Scientist: Which two chains are we discussing? The target is a DUF4145 domain-containing protein from Actinomycetes, and its sequence is: MSLWTPPGAELGEFALPEPDPRMVKLRGGVDEHCQSCPLTYGRLKACAESWIITSTTPEGPATLLRTARGMFALGFYLYEQVSVACVQSIFAVEVALKQRLERGGSFNDLINIALDEGLVSAHVADIVKTGRVLRNRFVHEGRQPVWTFGMADEIIGASYRLVGELYPENEWSGSGSS
The binder is a 78-residue minibinder, and its starting sequence is: SDDEDEAQIEAPRELFREKLEQVREWIEAFYAEGQGDNKALKRLFKAALRDLKNIRDEYVDEDDEDYKIVDELIEKVN

In silico complex, binder last:
């Protein structure tokens, strides 16, 4: 037997997973009335789609960021995907730094080089660095850090922005123009 | 919604308690390490506490011992 043969070959119909029971009644922030504002897959997806991947971003980091976008929205079906999305977005920054600077090294060394060369903004870098510290605090215990959606939005959004600062839009393609 | 039965509010309450415990542990650990003036940490903790306050206000009784802890942590971070 040389091929993997999963069961259920007769199942041709697409089915969605059930929502995570922890998410069914959870509200997505506060509107002016705090009513009829469930935190739904569609709302999480809309949030994630607001994060921009620039056209100059290489395929490696871009693939990692697209994966983080999908993971964030899937938190509606499995809440822990929010934590995985945060970790994935920070990994995208690490890969982007190594590739943009054409060198290896520790994250701290690479981000400081990018800061010294004026490639990235200090406040965005601080958020990503802090998210990374929080991730590392619990990784060796086998626990995923428990992120809230708002906290994850801050970390993932900053990761997206930092990669976009490393790989800005082309000037002839409207990169950096207002 | 107005759905008040125990089964439908227990999952959000369990999520609140789990997240409150972990966020409190983060805040206490980093403040004990002298990180109380770290702007990025405060920003992330404020985002987490805002989410917890929203869950608390919807699903947690005002006389629950954990209700006041959210306000205490918000004040500590501010």
């Amino acid at each position: 037997m040389s091929l993997w043969t999963p069961p259920g070959a007769e199942l041709g119909e697409f089915a969605l997973p059930e929502p995570d029971p922890r998410m069914v009644k959870l509200r997505g922030g506060v509107d002016e009335h705090c009513q009829s504002c469930p935190l739904t897959y569609g709302r999480l997806k809309a949030c994630a789609e607001s994060w921009i991947i620039t056209s100059t971003t290489p395929e490696g980091p871009a693939t990692l960021l697209r994966t983080a976008r999908g993971m964030f929205a899937l938190g509606f079906y499995l809440y822990e995907q929010v934590s995985v999305a945060c970790v994935q977005s920070i990994f995208a920054v690490e890969v982007a730094l190594k590739q943009r600077l054409e060198r290896g090294g520790s994250f701290n060394d690479l981000i400081n080089i990018a800061l010294d060369e004026g490639l990235v903004s200090a406040h965005v870098a601080d958020i990503v660095k802090t998210g990374r510290v929080l991730r590392n605090r619990f990784v060796h215990e086998g626990r995923q850090p428990v992120w809230t959606f708002g906290m994850a939005d801050e970390i993932i959004g900053a990761s997206y922005r930092l990669v976009g600062e490393l790989y800005p839009e082309n000037e002839w393609s409207g990169s950096g123009s207002s | 919604s107005d759905d008040e039965d125990e089964a439908q509010i227990e999952a959000p309450r369990e999520l609140f308690r789990e997240k409150l415990e972990q966020v409190r542990e983060w805040i206490e650990a980093f403040y004990a390490e002298g990180q109380g003036d770290n702007k990025a940490l405060k920003r992330l903790f404020k985002a987490a506490l805002r989410d917890l306050k929203n869950i608390r206000d919807e699903y947690v009784d005002e006389d629950d011992e954990d209700y006041k802890i959210v306000d205490e942590l918000i004040e500590k971070v501010n």

Colleague: Everything we say about binding here, structures and outcomes alike, comes from computation; nothing has been measured at the bench. The modelled site combines target helices, with residues such as Tyr79, Ile127, Thr130, Leu134, Arg137, Met151 and Glu154, and loops around Lys25 to Arg27 and Arg143 to Thr148. It is largely greasy, with charged residues around it.

Scientist: And how does the starting binder sit there?

Colleague: It uses two helices. On the first, Leu15, Lys19, Gln22, Trp26 and Phe30 lie against the target, and Glu33 forms a salt bridge with the target's Arg137. On the second, Leu44 reaches a greasy patch, Arg43 pairs with the target's Glu154, and Asp51 hydrogen-bonds to the target's Thr148 and the backbone of its Gly150. This design is the first incumbent.

Scientist: Start with helix 2. What does R43K do?

Colleague: The modelled interaction stays about the same, so the incumbent remains. Arg43 touches the target's Ile127 and forms a salt bridge with its Glu154. Lys43 keeps both contacts. The likely reason is simple: both side chains are long and positively charged, so either can answer the target's negative charge.

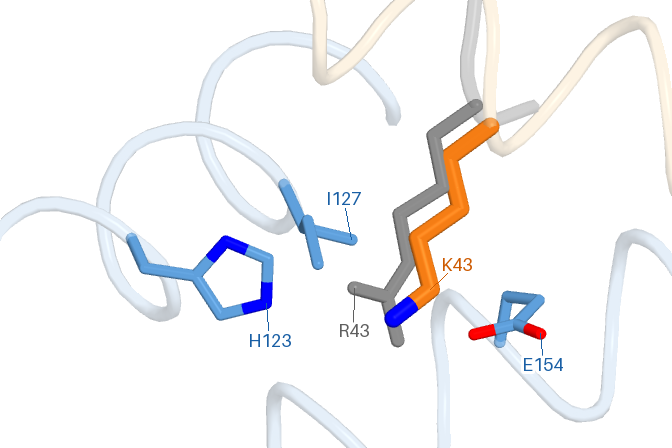
Close-up of R43K, with the old side chain in gray, the new one in orange and the target's His123, Ile127 and Glu154 in blue. Only one of the repeated predictions is pictured each time, with dashes for its possible hydrogen bonds; the discussion ignores those that don't recur across predictions.

Scientist: The next variant pairs L44K with A47V, two nearby positions on helix 2. How does it fare?

Colleague: The predicted interaction gets much weaker, and the incumbent stays. Leu44 rests among the target's Thr130, Met151, Glu154 and Ile155, while Ala47 makes only light contact near Thr148 to Glu154. With both edits, the model no longer settles on a reliable placement. A charged lysine probably suits the greasy part of that pocket badly, but this variant can't divide the loss between the two edits.

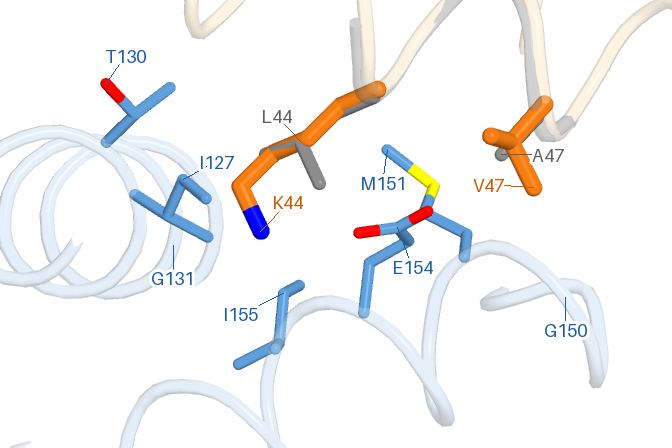
Close-up of L44K and A47V, laid onto the earlier design's pose, with the target's Ile127, Thr130, Gly131, Gly150, Met151, Glu154 and Ile155.

Scientist: What about K19R on helix 1 together with R43N on helix 2?

Colleague: This one is modelled as weaker, and the incumbent is kept. Arg19 still lies against the target's Tyr79 and Val146, and adds a hydrogen bond to Tyr79. Asn43, though, has no steady contact with the target, so the salt bridge to Glu154 is gone. Asparagine is shorter and uncharged, which may explain the loss, though the paired edits leave that unproven.

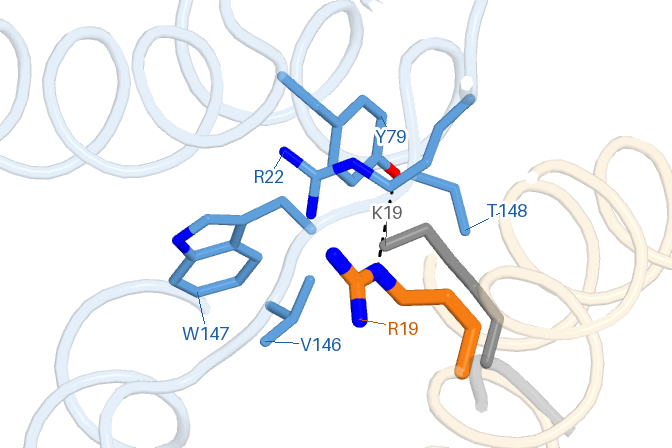
Close-up of K19R, with the target's Arg22, Tyr79, Val146, Trp147 and Thr148.

Scientist: Now take L44K alone, with Ala47 left in place.

Colleague: Again the modelled interaction becomes much weaker, and the incumbent stands. Leu44's contacts with Thr130, Met151, Glu154 and Ile155 of the target have no dependable replacement, because the variant has no trustworthy pose. So L44K is damaging by itself in the predictions. The plausible cause is a charge placed where the target offers mostly greasy surface.

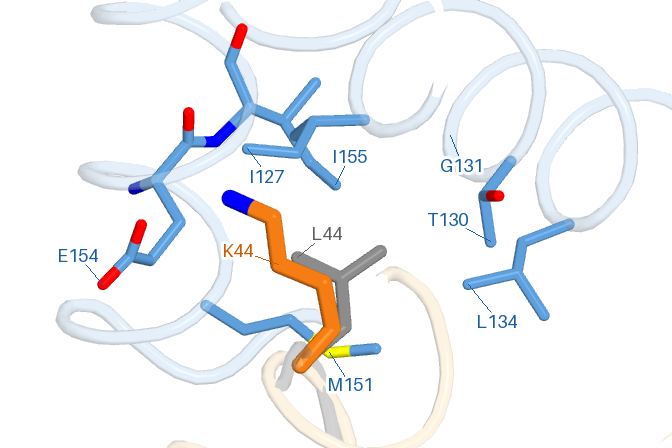
Close-up of L44K, laid onto the earlier design's pose, with the target's Ile127, Thr130, Gly131, Leu134, Met151, Glu154 and Ile155.

Scientist: Back on helix 1, what happens with F30M?

Colleague: There is essentially no change in the predicted interaction, and the incumbent remains. Phe30 lies against the target's Val133, Leu134 and Arg137, whereas Met30 holds no steady contact. The contacts alone would suggest a loss, so they don't explain this result. Methionine is at least still greasy, but that is as far as the evidence goes.

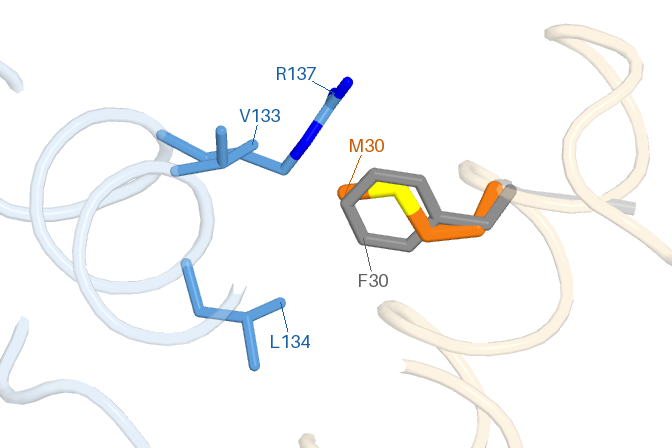
Close-up of F30M, with the target's Val133, Leu134 and Arg137.

Scientist: The next variant carries D51L and N54W, both on helix 2. What is the result?

Colleague: Its modelled interaction is much weaker, so the incumbent holds. Asp51 hydrogen-bonds to the target's Thr148 and to the backbone of Gly150; Asn54 only grazes the target's Gly29. After the edits, neither new side chain has a reliable position. Leucine can't make Asp51's side-chain hydrogen bonds, a likely part of the problem, but the tryptophan's share is unknown.

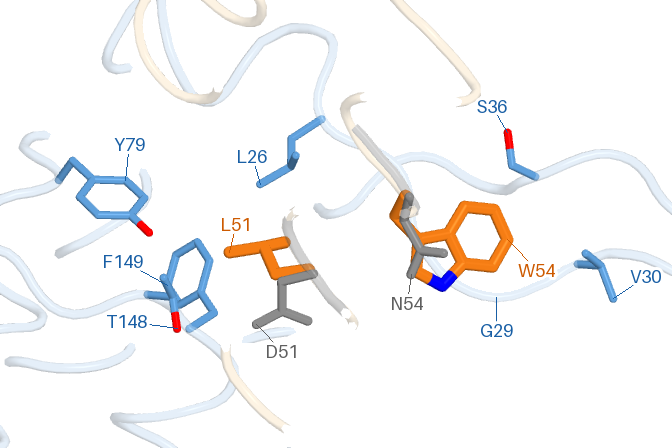
Close-up of D51L and N54W, with the target's Leu26, Gly29, Val30, Ser36, Tyr79, Thr148 and Phe149.

Scientist: And A47E, made alone?

Colleague: The interaction is predicted to weaken greatly, and the incumbent stays. Ala47 sits lightly beside the target's Thr148, Gly150, Met151 and Glu154. Glu47 is larger and negatively charged, and the model finds no dependable pose for it. Repulsion from the target's Glu154 may contribute, as may the added bulk.

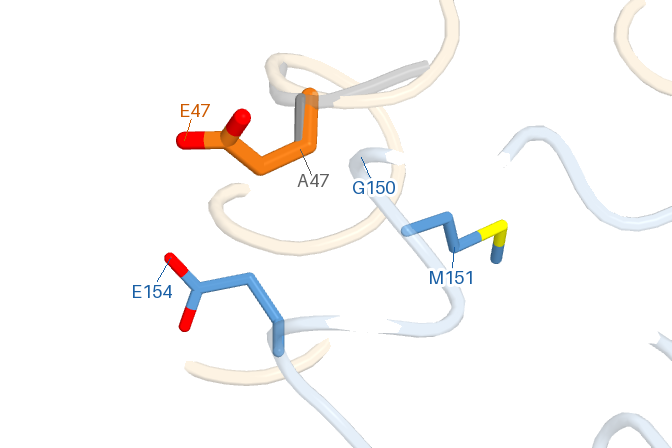
Close-up of A47E, with the target's Gly150, Met151 and Glu154.

Scientist: Moving toward the start of helix 1, what does P12V do?

Colleague: It makes the modelled interaction much stronger, and this variant becomes the incumbent. Pro12 has no steady contact with the target, while Val12 rests against its Lys25. Elsewhere, the binder's Gln8 now meets the target's Val24, and Leu41 and Phe45 meet its Leu134. Valine has the backbone NH that proline lacks, so it may fit the helix better. Still, the new contacts are modest beside so large a gain.

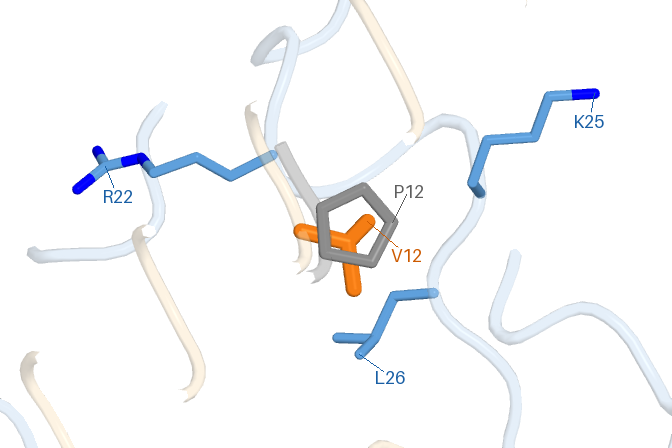
Close-up of P12V, with the target's Arg22, Lys25 and Leu26.

Scientist: With Val12 now carried forward, how does D51H compare?

Colleague: Much weaker, according to the predictions, so the Val12 design remains the incumbent. Asp51's hydrogen bonds to the target's Thr148 and the backbone of Gly150 disappear, and His51 lies against Phe149 instead. Several helix 1 contacts go too, including Ala11 with the target's Pro21. The aromatic contact apparently doesn't make up for losing the small, acidic side chain.

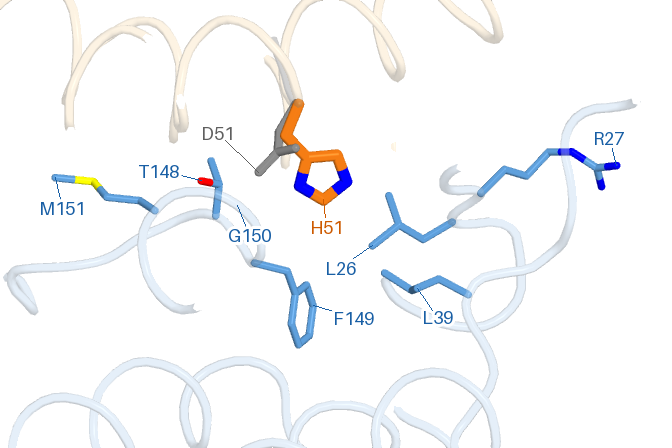
Close-up of D51H, with the target's Leu26, Arg27, Leu39, Thr148, Phe149, Gly150 and Met151.

Scientist: What about Q8Y with K19Q, both on helix 1?

Colleague: The modelled interaction gets stronger, and the pair is carried forward in the new incumbent. Gln8 touches the target's Val24 and Lys25; Tyr8 keeps both and adds Pro21. Lys19 gives way to Gln19, which hydrogen-bonds to the target's Tyr79 and the backbone of Trp147, and touches Val146 and Thr148. Tyrosine's larger aromatic face may help at position 8, and a neutral polar group seems to suit position 19. Neither edit can claim the gain alone.

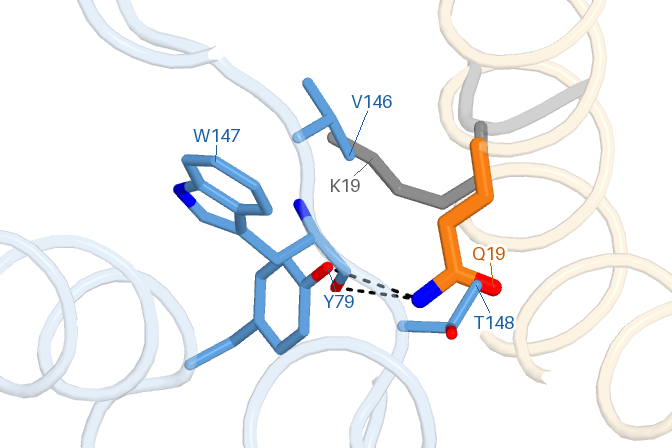
Close-up of K19Q, with the target's Tyr79, Val146, Trp147 and Thr148.

Scientist: Position 19 again, then: what does Q19D do?

Colleague: The predicted interaction is about level, and the incumbent with Gln19 stays. Asp19 retains the hydrogen bond to the target's Tyr79 and the contacts with Val146 and Thr148, but loses the one to the backbone of Trp147. Meanwhile, the binder's Glu18 gains a salt bridge with the target's Arg22. Those changes may offset each other; both side chains are polar and able to hydrogen-bond.

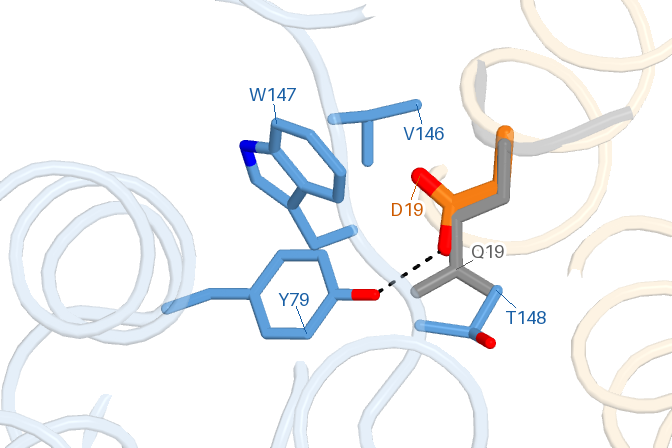
Close-up of Q19D, with the target's Tyr79, Val146, Trp147 and Thr148.

Scientist: Next come two alanines on helix 2, edited together as A40N and A48K.

Colleague: That variant is modelled as much weaker, leaving the incumbent in place. Ala40 lies against the target's Asp126, Ile127 and Thr130, but Asn40 keeps only Asp126. Lys48 actually gains contacts, with Thr148 and the backbone of Val146, beyond Ala48's contact with Met151. The binder's Trp26 loses its hydrogen bond to the backbone of the target's Leu134. Larger polar groups may disturb a close fit, but the two edits can't be separated.

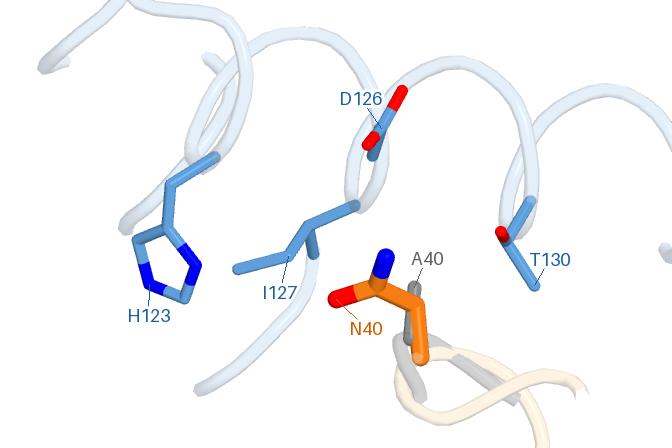
Close-up of A40N, with the target's His123, Asp126, Ile127 and Thr130.

Scientist: What if helix 1 takes two tyrosines, V12Y and A29Y?

Colleague: The interaction is predicted to be weaker, and the incumbent is retained. Tyr12 touches more of the target than Val12 does, adding Arg22 and Met23 to Lys25 and Leu26. Tyr29 lies against Arg137, which Ala29 only brushes. However, Phe30 and Glu33 both lose their contacts with that same arginine, including Glu33's salt bridge. Tyr29's bulk may displace them, though blame can't be assigned to one edit.

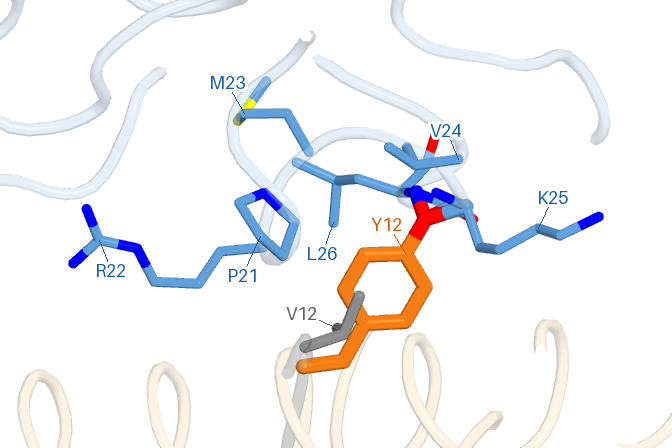
Close-up of V12Y, with the target's Pro21, Arg22, Met23, Val24, Lys25 and Leu26.

Scientist: Leu44 has been tried as lysine. What about L44W?

Colleague: Here too the modelled interaction becomes much weaker, so the incumbent stays. Trp44 still meets the target's Met151 and Ile155, and adds Gly131, Leu134 and Trp147, but it gives up Thr130 and Glu154. The binder's own Trp26 also loses contact with the target's Trp147. Tryptophan is greasy but much larger than leucine, so size is a reasonable suspect.

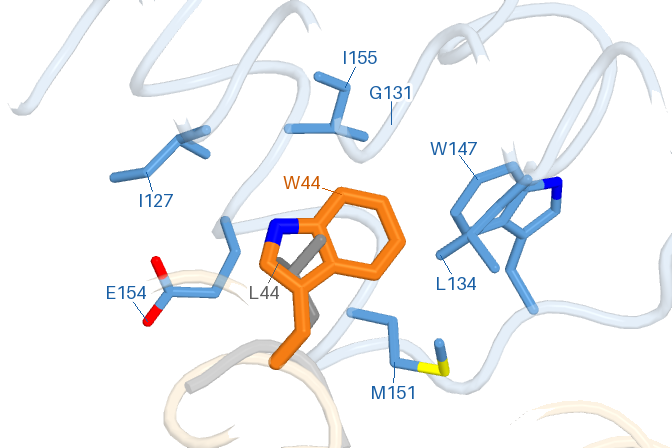
Close-up of L44W, with the target's Ile127, Gly131, Leu134, Trp147, Met151, Glu154 and Ile155.

Scientist: And L15Y on helix 1 combined with A47Y on helix 2?

Colleague: The prediction is a weaker interaction, and the incumbent holds. Tyr15 keeps Leu15's contacts with the target's Arg22 and Tyr79, then adds Val146 and a hydrogen bond to Tyr79. Tyr47 rests against Glu154, where Ala47 makes only light contact. The listed contacts mostly grow, so they don't account for the loss. Bulk at position 47 is one possibility, but it isn't isolated here.

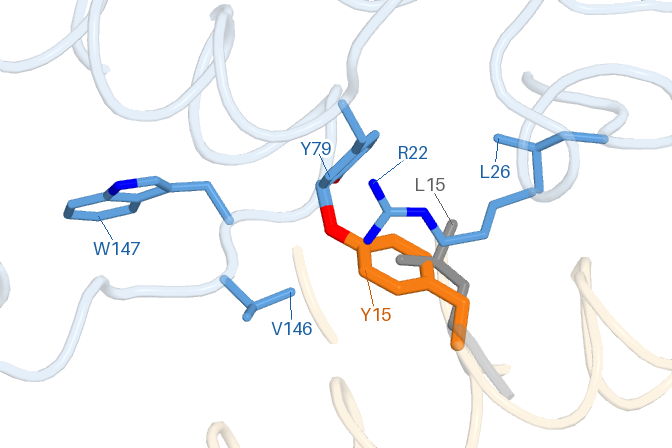
Close-up of L15Y, with the target's Arg22, Leu26, Tyr79, Val146 and Trp147.

Scientist: The last variant is A11V, near the start of helix 1. Where does it land?

Colleague: Level with the incumbent, as far as the model can tell, so Ala11 stays. Both alanine and valine touch the target's Pro21 and Arg22. The binder's Gln22 gains contacts with Pro145 and the backbone of Val146, yet the predicted interaction doesn't shift. Valine is only a little larger and equally nonpolar, consistent with a small effect.

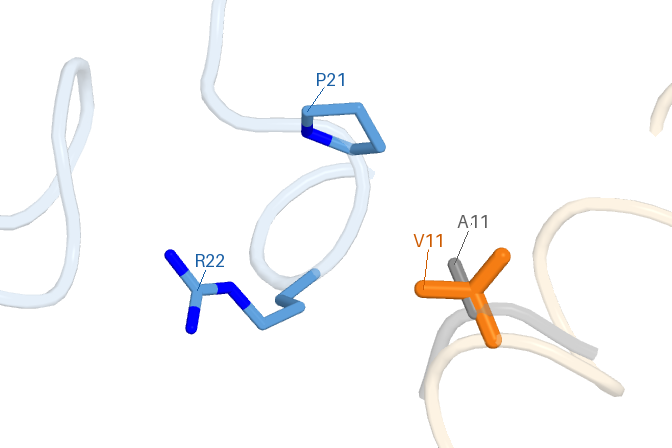
Close-up of A11V, with the target's Pro21 and Arg22.

Scientist: So which design is the overall best, and what is its sequence?

Colleague: It is the one carrying P12V, Q8Y and K19Q, with a modelled interaction much stronger than the starting design's. Its sequence is: SDDEDEAYIEAVRELFREQLEQVREWIEAFYAEGQGDNKALKRLFKAALRDLKNIRDEYVDEDDEDYKIVDELIEKVN

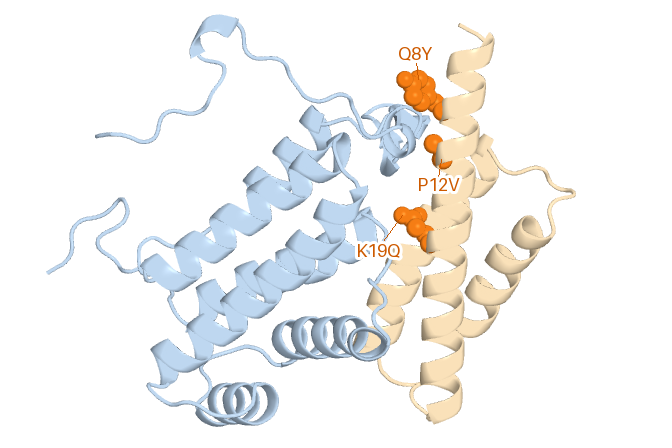
The whole final complex, with the target in pale blue, the binder in pale orange and the side chains that differ from the start as orange spheres.

Scientist: What does this target want from a binder, then?

Colleague: On helix 2, the predictions favor leucine at position 44, facing the target's Thr130, Met151 and Ile155; both a charged lysine and a bulky tryptophan do badly there. They favor aspartate at 51 for the hydrogen bonds to Thr148 and Gly150, since histidine fails alone and leucine fails alongside another edit. Position 43 accepts either long, positive side chain opposite Glu154, while asparagine appears only in a weaker pair.

Scientist: And the small residues on that helix?

Colleague: Keep Ala47 small and uncharged. Glutamate there is harmful by itself; valine and tyrosine appear only in losing pairs, so their own effects stay open. Ala40 and Ala48 are also best left alone, though they were edited only together.

Scientist: What about helix 1?

Colleague: Valine is favored over proline at 12, by a wide margin. Tyrosine at 8 and glutamine at 19 are favored as a pair, and aspartate at 19 does about as well as glutamine. Position 11 accepts alanine or valine, and position 30 tolerates phenylalanine or methionine. Trp26, against Leu134 and Met151, and Glu33, paired with Arg137, look like useful anchors in the model, but neither was edited. The main caution is that extra contacts don't guarantee a stronger predicted interaction: the tyrosine pairs add some and still come out weaker.